# Refining a minibinder against a bacterial peroxiredoxin

An aspartate juts from a helix of the peroxiredoxin from Saccharibacter sp. 17.LH.SD, beside a hydrophobic patch. A 74-residue minibinder covers this site with two helices and a loop. All structures and binding outcomes here come from computational prediction, not measurement.

Target sequence: MMASSPLFLTLADASWQRAHYGFVLATSALSLGRPTLLFAGGYSVHVFSHTMQGLEGALATEELLRKNVPSLHDLREAFFALDGRAIACETGMKMAGLTPQELVEGVRSGGMIRFLTEVEDHPILAL

Starting binder: MPFDPDKAKQELKRLFYELLRIEKEKGPNISPETREAIKAYARFLVFFWFPGVEPTAEEVEAMKKYVRDVIKKN

Predicted starting complex, target first:
């Protein structure tokens, strides 16, 4: 039996749709037993704020509910429930004006070097 | 009454948020068994949102019962 290979993901911009799909991928990998670490860089740090209001291009909540598509908030909750791990980029937080207190529980702040130290020689999927 | 996957997804999501509320209320006092149930349920929910294998009506009802029993214990 082989150990499940970890998934290391980065997000790098304010795109709501890119973030949503990143969490689709992350929650799916976690549900299959892959340990997953997501690094939110640049304005993607907003995915870990309580309101996510800094993300751009969000679909209306009512439309998502009507179509039974999980919201980004739903996916983030599943991500943490499945022991997903997250780092919010310190530089991205400064750019976005976010403090560590404005991040949801379970997210660490840190830099790219901290992320790469955890990644070691594993591949990174950049979204 | 035919099985309606979209309705089932909404019912499962409601129960998920009930479990998350219990997790928040219990904090460090949450039992390992309850934490494992939350994780198992989240896994099931993700499988149902993005299916590799479509769950049956029986599997959905069994998971609902499991979660309701966990909620009753807490």
């Amino acid at each position: 039996m082989m150990a499940s290979s970890p998934l290391f993901l980065t997000l790098a911009d304010a795109s709501w749709q890119r973030a949503h799909y990143g969490f689709v991928l992350a929650t799916s990998a976690l549900s299959l037993g892959r340990p997953t670490l997501l690094f939110a860089g640049g304005y993607s740090v907003h995915v870990f704020s309580h309101t996510m209001q800094g993300l751009e291009g969000a679909l209306a909540t009512e439309e998502l509910l009507r179509k039974n598509v999980p919201s980004l908030h739903d996916l983030r909750e599943a991500f943490f429930a499945l022991d997903g791990r997250a780092i919010a980029c310190e530089t991205g937080m400064k750019m976005a004006g976010l403090t560590p207190q404005e991040l949801v529980e379970g997210v660490r702040s840190g830099g790219m070097i901290r992320f790469l130290t955890e990644v070691e020689d594993h591949p990174i999927l950049a979204l | 009454m035919p099985f309606d996957p979209d309705k089932a997804k909404q019912e499962l999501k409601r129960l998920f948020y009930e479990l998350l509320r219990i997790e928040k209320e219990k904090g460090p006092n949450i039992s390992p068994e309850t934490r494992e149930a939350i994780k198992a349920y989240a896994r099931f929910l993700v499988f149902f949102w993005f299916p590799g294998v479509e769950p049956t009506a029986e599997e959905v009802e069994a998971m609902k019962k499991y979660v309701r029993d966990v909620i009753k214990k807490n």

Each step makes one or more replacements in the parent sequence, the best binder so far. Residues belong to the binder unless assigned to the target.

## The acidic rim

With Gln10 to Arg and Leu20 to Glu, predicted binding comes out far weaker than for the parent sequence. In the first helix, Gln10 hydrogen-bonds to target Asn68, whereas arginine rests against target Leu65. Leu20 lies against target Glu77, so glutamate there brings two negative charges together. Repulsion is a plausible cause, though either replacement could contribute, and Arg35 also loses its links to target Ala81 and Asp83.

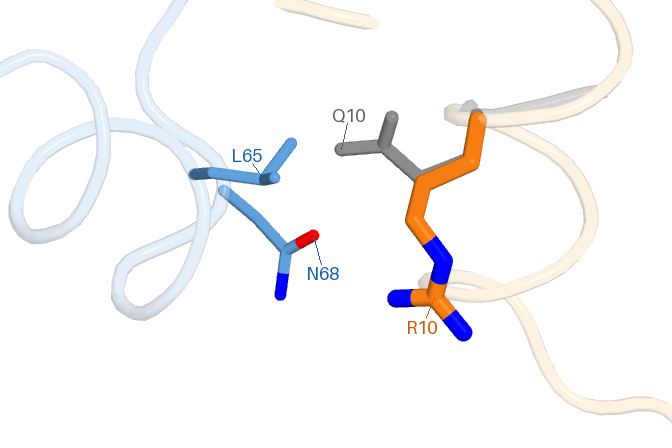
Gln10 to Arg near target Leu65 and Asn68, with the old side chain gray, the new one orange and target residues blue. In every panel, a dashed line is a polar contact in that particular model; the text follows the consensus of the predictions, so the two can differ.

What Lys39 to Asp does is sharply reduce predicted binding. From the second helix, the lysine touches target Leu82 and forms a salt bridge with target Asp83. The variant cannot be placed reliably, probably because a short, acidic side chain both gives up that reach and faces a like charge.

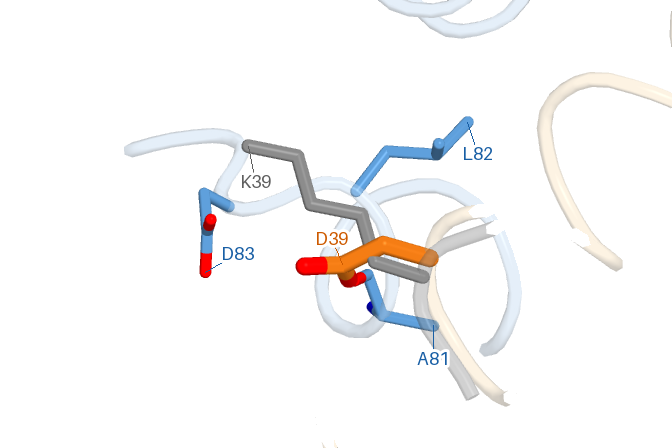
Lys39 to Asp, laid onto the parent's pose, near target Ala81, Leu82 and Asp83.

After Asp6 to Asn and Pro28 to Lys, the predicted affinity is higher. Asp6 touches target Asn68 and hydrogen-bonds to it through backbone, while the neutral Asn6 makes a side-chain hydrogen bond. Loop position 28 has no lasting target contact either way, and Tyr17 gains a hydrogen bond to target His73. The credit cannot be divided, and both replacements enter the parent sequence.

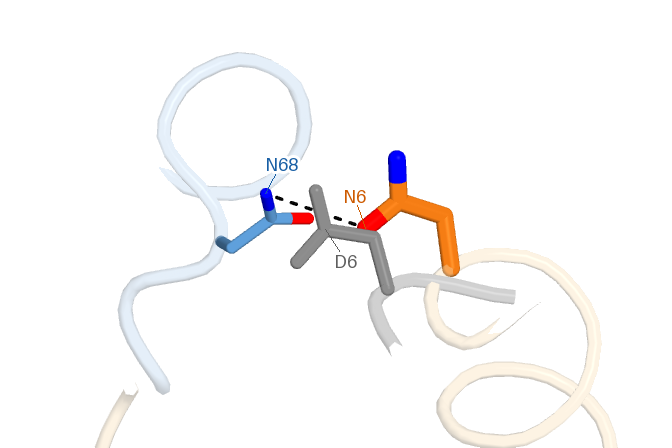
Asp6 to Asn beside target Asn68.

## The first helix along target Asp74 and Glu77

The predicted consequence of Lys13 to Arg and Leu20 to Met is weakened binding. Arginine keeps the lysine's salt bridge with target Asp74 and also reaches target Leu65. Methionine leaves target Glu77 for target Ala81, and Phe47 slips off target Ser31. With the charge pair intact, altered packing is the likelier explanation.

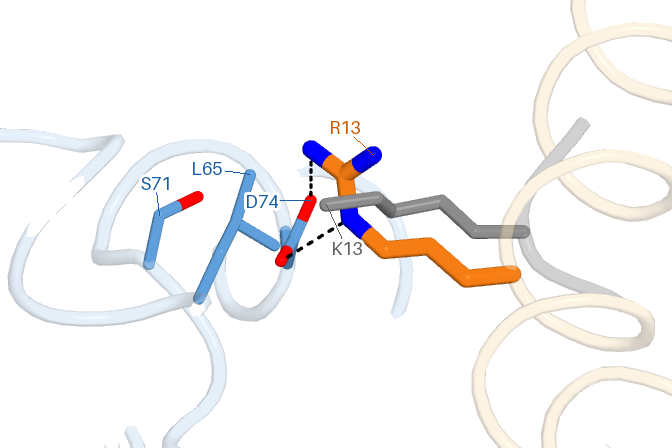
Lys13 to Arg near target Leu65, Ser71 and Asp74.

For the variant with Tyr17 to Lys and Leu20 to Phe, computed affinity falls far below the parent's. Tyr17 lies against target His73 and Glu77 and hydrogen-bonds to target His73 and Asp74. No dependable binding geometry emerges for the variant. Lysine may be a poor substitute for that broad ring, or phenylalanine may be too bulky beside target Glu77.

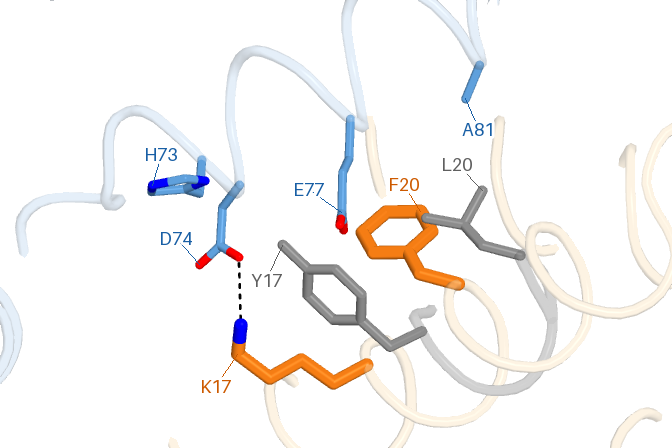
Tyr17 to Lys and Leu20 to Phe near target His73, Asp74, Glu77 and Ala81.

With Leu20 to Lys and Ala62 to Glu, modelled binding comes out weaker. Lys20 keeps the contact with target Glu77 and adds a salt bridge, but Tyr17 loses its hydrogen bond to target His73. Position 62, in the third helix, stays off the interface. An exposed salt bridge competes with water, which may be why this one brings no net gain.

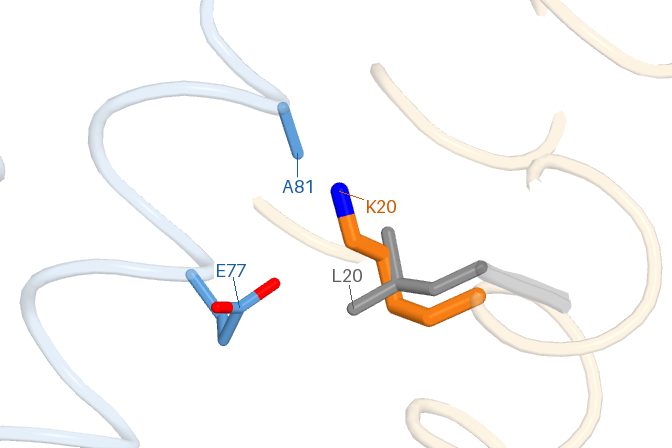
Leu20 to Lys near target Glu77 and Ala81.

## The hydrophobic center

Phe16 to Val together with Val46 to His greatly reduces predicted binding. Phe16 spreads over target Glu77, Ala78 and Ala81, while Val46, in the second helix, fits against target Thr27 and Ser31. The variant's placement is uncertain. Shrinking the ring could leave a gap, and the larger, polar histidine could crowd its neighbors.

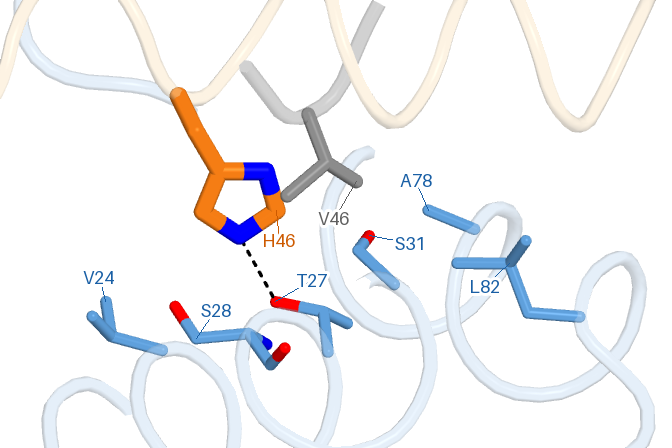
Val46 to His among target Val24, Thr27, Ser28, Ser31, Ala78 and Leu82.

After Phe16 to Leu and Arg43 to Lys, the expected affinity is much lower. Leucine holds none of the ring's contacts. Lys43 still touches target Ser31 but lacks arginine's hydrogen bond to its backbone, and Tyr17 and Leu20 lose contacts too. Though chemically conservative, both replacements seem to remove a shape the site uses.

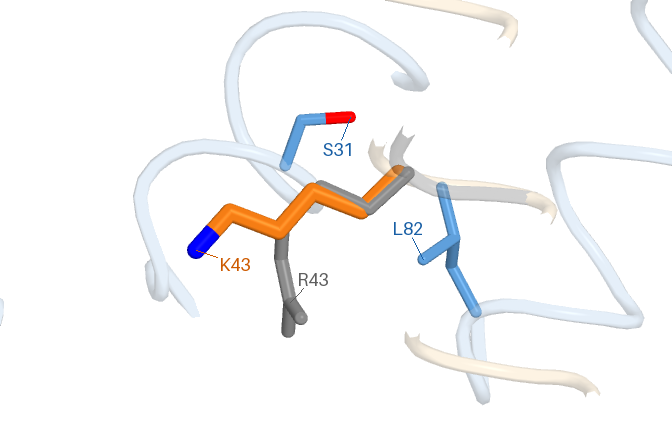
Arg43 to Lys near target Ser31 and Leu82.

The modelled consequence of Leu20 to Ser and Phe50 to Tyr is greatly weakened binding. Serine trades packing on target Glu77 for a hydrogen bond. In the loop after the second helix, Tyr50 keeps the contact with target Val24 and hydrogen-bonds to its backbone and to target Thr27, while Tyr17 leaves target His73. The new bonds may not repay the cost of stripping water from the hydroxyls and losing leucine's bulk.

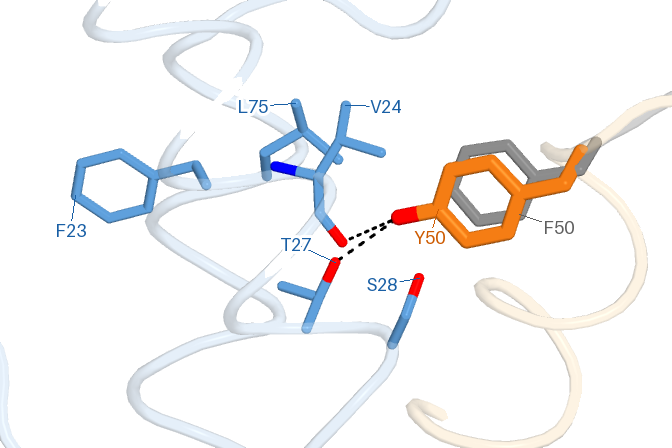
Phe50 to Tyr among target Phe23, Val24, Thr27, Ser28 and Leu75.

## In and around the second helix

For the variant with Glu36 to Arg, Phe48 to Met and Glu54 to Met, predicted affinity rises above the parent's. None of these positions touches the target steadily, before or after. Phe50 gains contact with target Leu75, while the hydrogen bonds from Asn6 to target Asn68 and Tyr17 to target His73 disappear. Removing two negative charges might suit this acidic site, but the contacts do not explain the gain. All three replacements are carried forward.

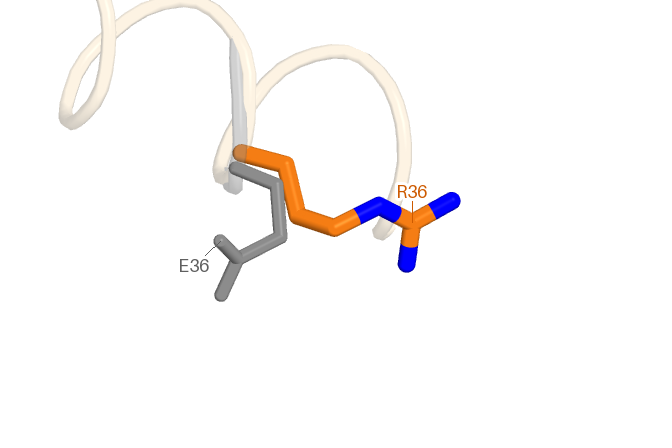
Glu36 to Arg, with no target residue close enough to be drawn.

With Tyr41 to Leu, predicted binding comes out stronger. Neither side chain has a stable target contact, so the effect is presumably indirect, perhaps through how the helix settles. Val46 now reaches target Ser28. Arg35 releases target Ala81 and Asp83, while Lys39 packs less against that aspartate but keeps its salt bridge. Leu41 joins the parent sequence.

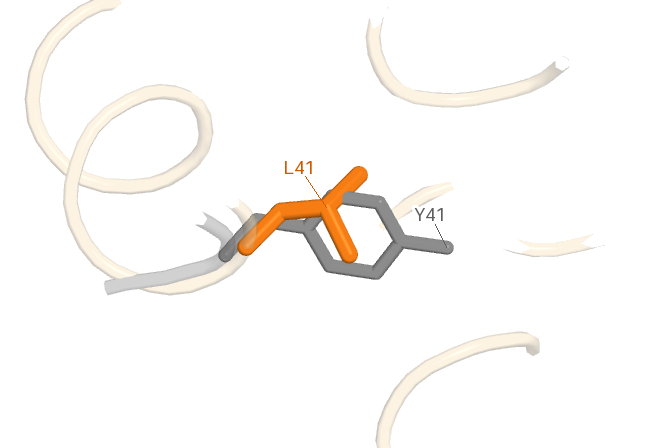
Tyr41 to Leu, with no target residue within drawing range.

## The polar edges

Lys13 to Asn combined with Leu20 to Tyr reduces predicted binding. Asparagine swaps the salt bridge with target Asp74 for a hydrogen bond. Tyrosine still lies against target Glu77, but Lys39 loses touch with target Leu82. Either the shorter residue at 13 or the bulkier one at 20 could be responsible.

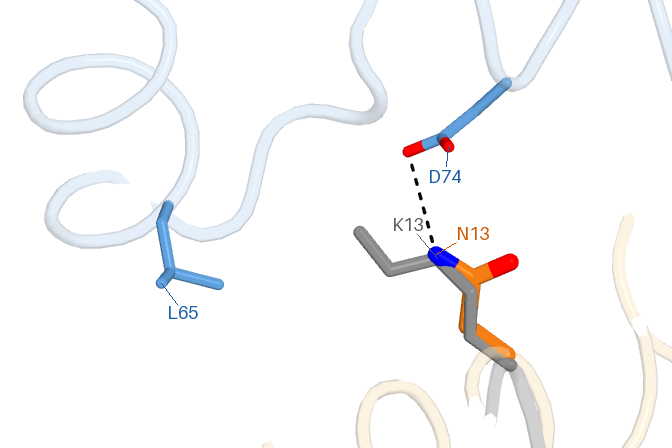
Lys13 to Asn near target Leu65 and Asp74.

After Lys13 to Leu, the computed affinity is about the same. Leucine rests on target Asp74 without a salt bridge, and Gln10 loses its hydrogen bond to target Asn68. This isolated replacement suggests that the charge at 13 is dispensable. The parent keeps its lysine.

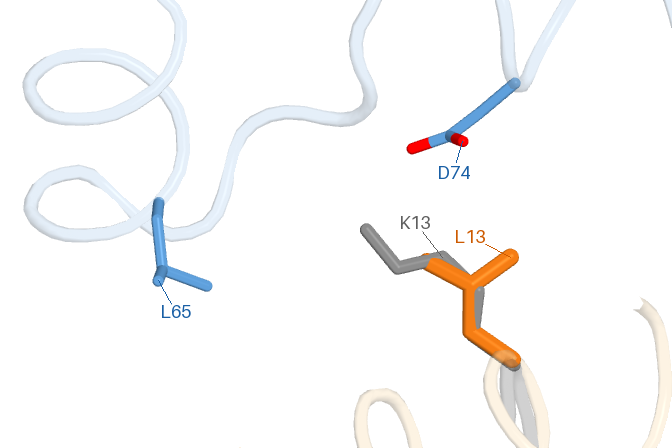
Lys13 to Leu near target Leu65 and Asp74.

The predicted consequence of Asn6 to Asp, Ile30 to Leu and Phe47 to Arg is roughly preserved binding. Asp6 adds a hydrogen bond to the existing contact with target Asn68, loop position 30 remains off the interface, and Arg47 gives up the ring's contact with target Leu32. These positions may be tolerant, or their effects may cancel. None of the replacements is kept.

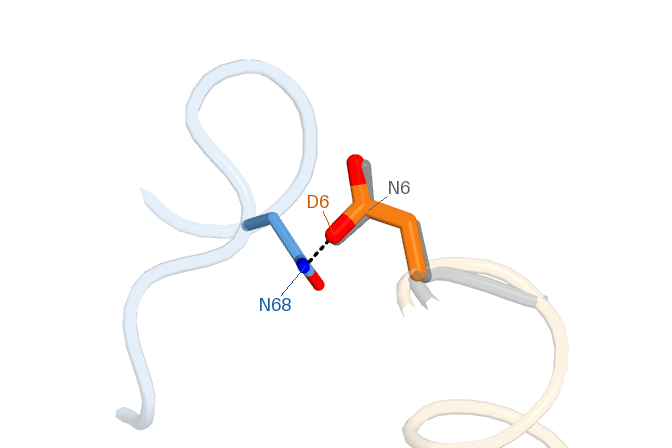
Asn6 to Asp beside target Asn68.

For the variant with Lys13 to Arg and Lys39 to Arg, modelled affinity about matches the parent's. The salt bridges with target Asp74 and Asp83 both persist, although Arg39 no longer touches target Leu82. Either long, basic side chain seems adequate, and the lysines stay.

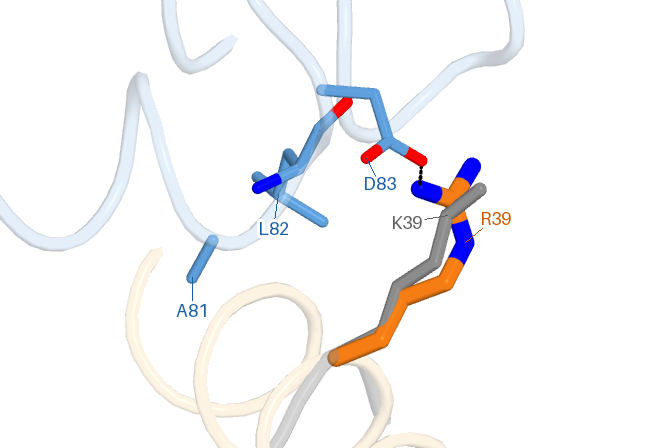
Lys39 to Arg near target Ala81, Leu82 and Asp83.

## The second helix and the loop beyond

With Ile38 to Leu, Ala42 to Leu and Phe50 to Ile, predicted binding comes out far weaker. Position 38 only grazes target Ala81 in either form. Leu42 keeps alanine's contacts with target Ala78 and Leu82 and extends to target Ala81, which Phe16 loses. Ile50 retains target Val24 but misses target Pro70 and Leu75. Crowding at 42 and a gap at 50 are both plausible causes.

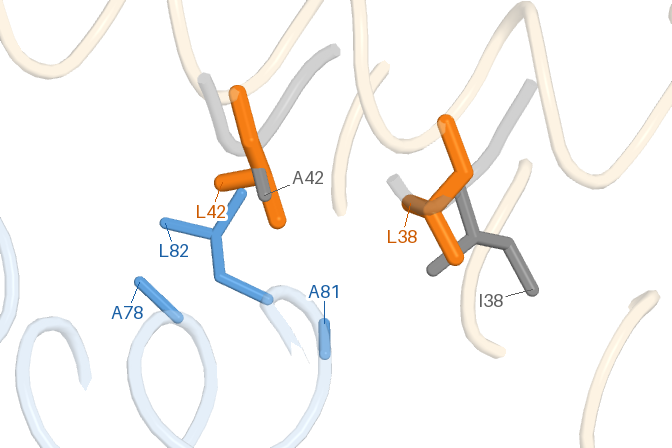
Ala42 to Leu and Ile38 to Leu near target Ala78, Ala81 and Leu82.

What Phe16 to Leu, Lys39 to Leu and Phe50 to Val do together is severely reduce predicted binding. They shrink the side chains covering target Ala78 and Pro70 and remove the charge paired with target Asp83. The variant has no trustworthy pose, so the loss cannot be traced to any one of them.

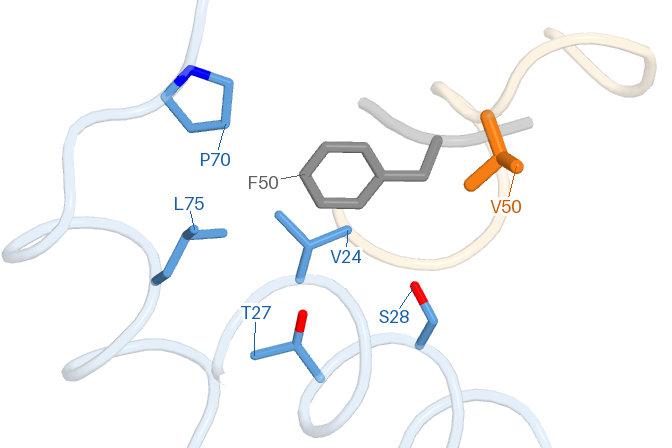
Phe50 to Val, laid onto the parent's pose, near target Val24, Thr27, Ser28, Pro70 and Leu75.

## Near the binder's N terminus and first helix

After Pro2 to Glu and Glu23 to Lys, the expected affinity is essentially unchanged. Neither position engages the target consistently, before or after, which fits the neutral result. The parent sequence stands.

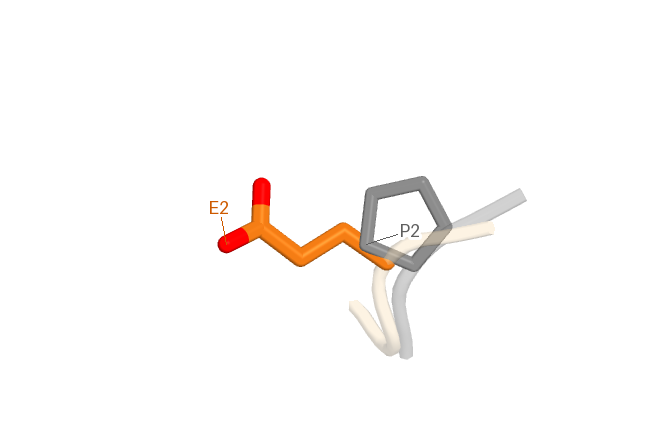
Pro2 to Glu, with no target residue near enough to be drawn.

## What the target wants

The best design carries Asp6 to Asn, Pro28 to Lys, Glu36 to Arg, Tyr41 to Leu, Phe48 to Met and Glu54 to Met. It is predicted to bind far better than the starting binder, with a confidently modelled interface.

Final binder: MPFDPNKAKQELKRLFYELLRIEKEKGKNISPETRRAIKALARFLVFMWFPGVMPTAEEVEAMKKYVRDVIKKN

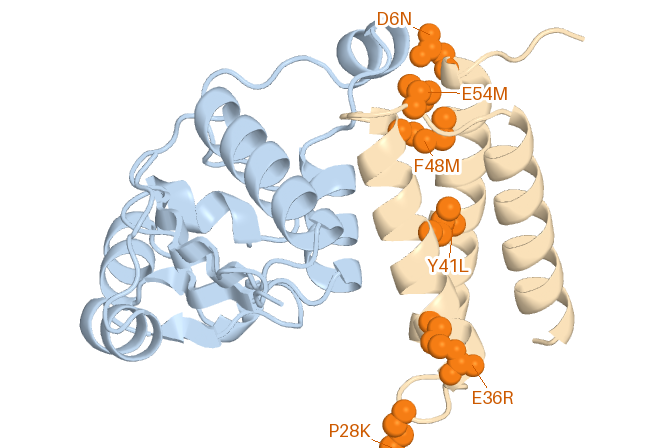
The final complex, with the target pale blue, the binder pale orange and side chains that differ from the start as orange spheres.

The predictions favor keeping the hydrophobic center: Phe16 over target Ala78 and Ala81, and Phe50 against target Val24, Pro70 and Leu75. Between them sit the small Ala42 and Val46 and the untested Trp49. Tyr17 and Leu20 suit the surface around target Glu77, and Arg43 reaches the backbone of target Ser31. Every variant altering one of these fares worse, though always with several replacements at once, so individual roles remain inferred.

At the rim, the predictions favor lysine or arginine at 39, facing target Asp83, while position 13 accepts lysine, arginine or leucine. Avoid an acid at 39 and probably at 20, smaller side chains at 16 and 50, and trading packing for extra polar bonds. Positions off the interface deserve attention too, since most of the retained replacements lie there.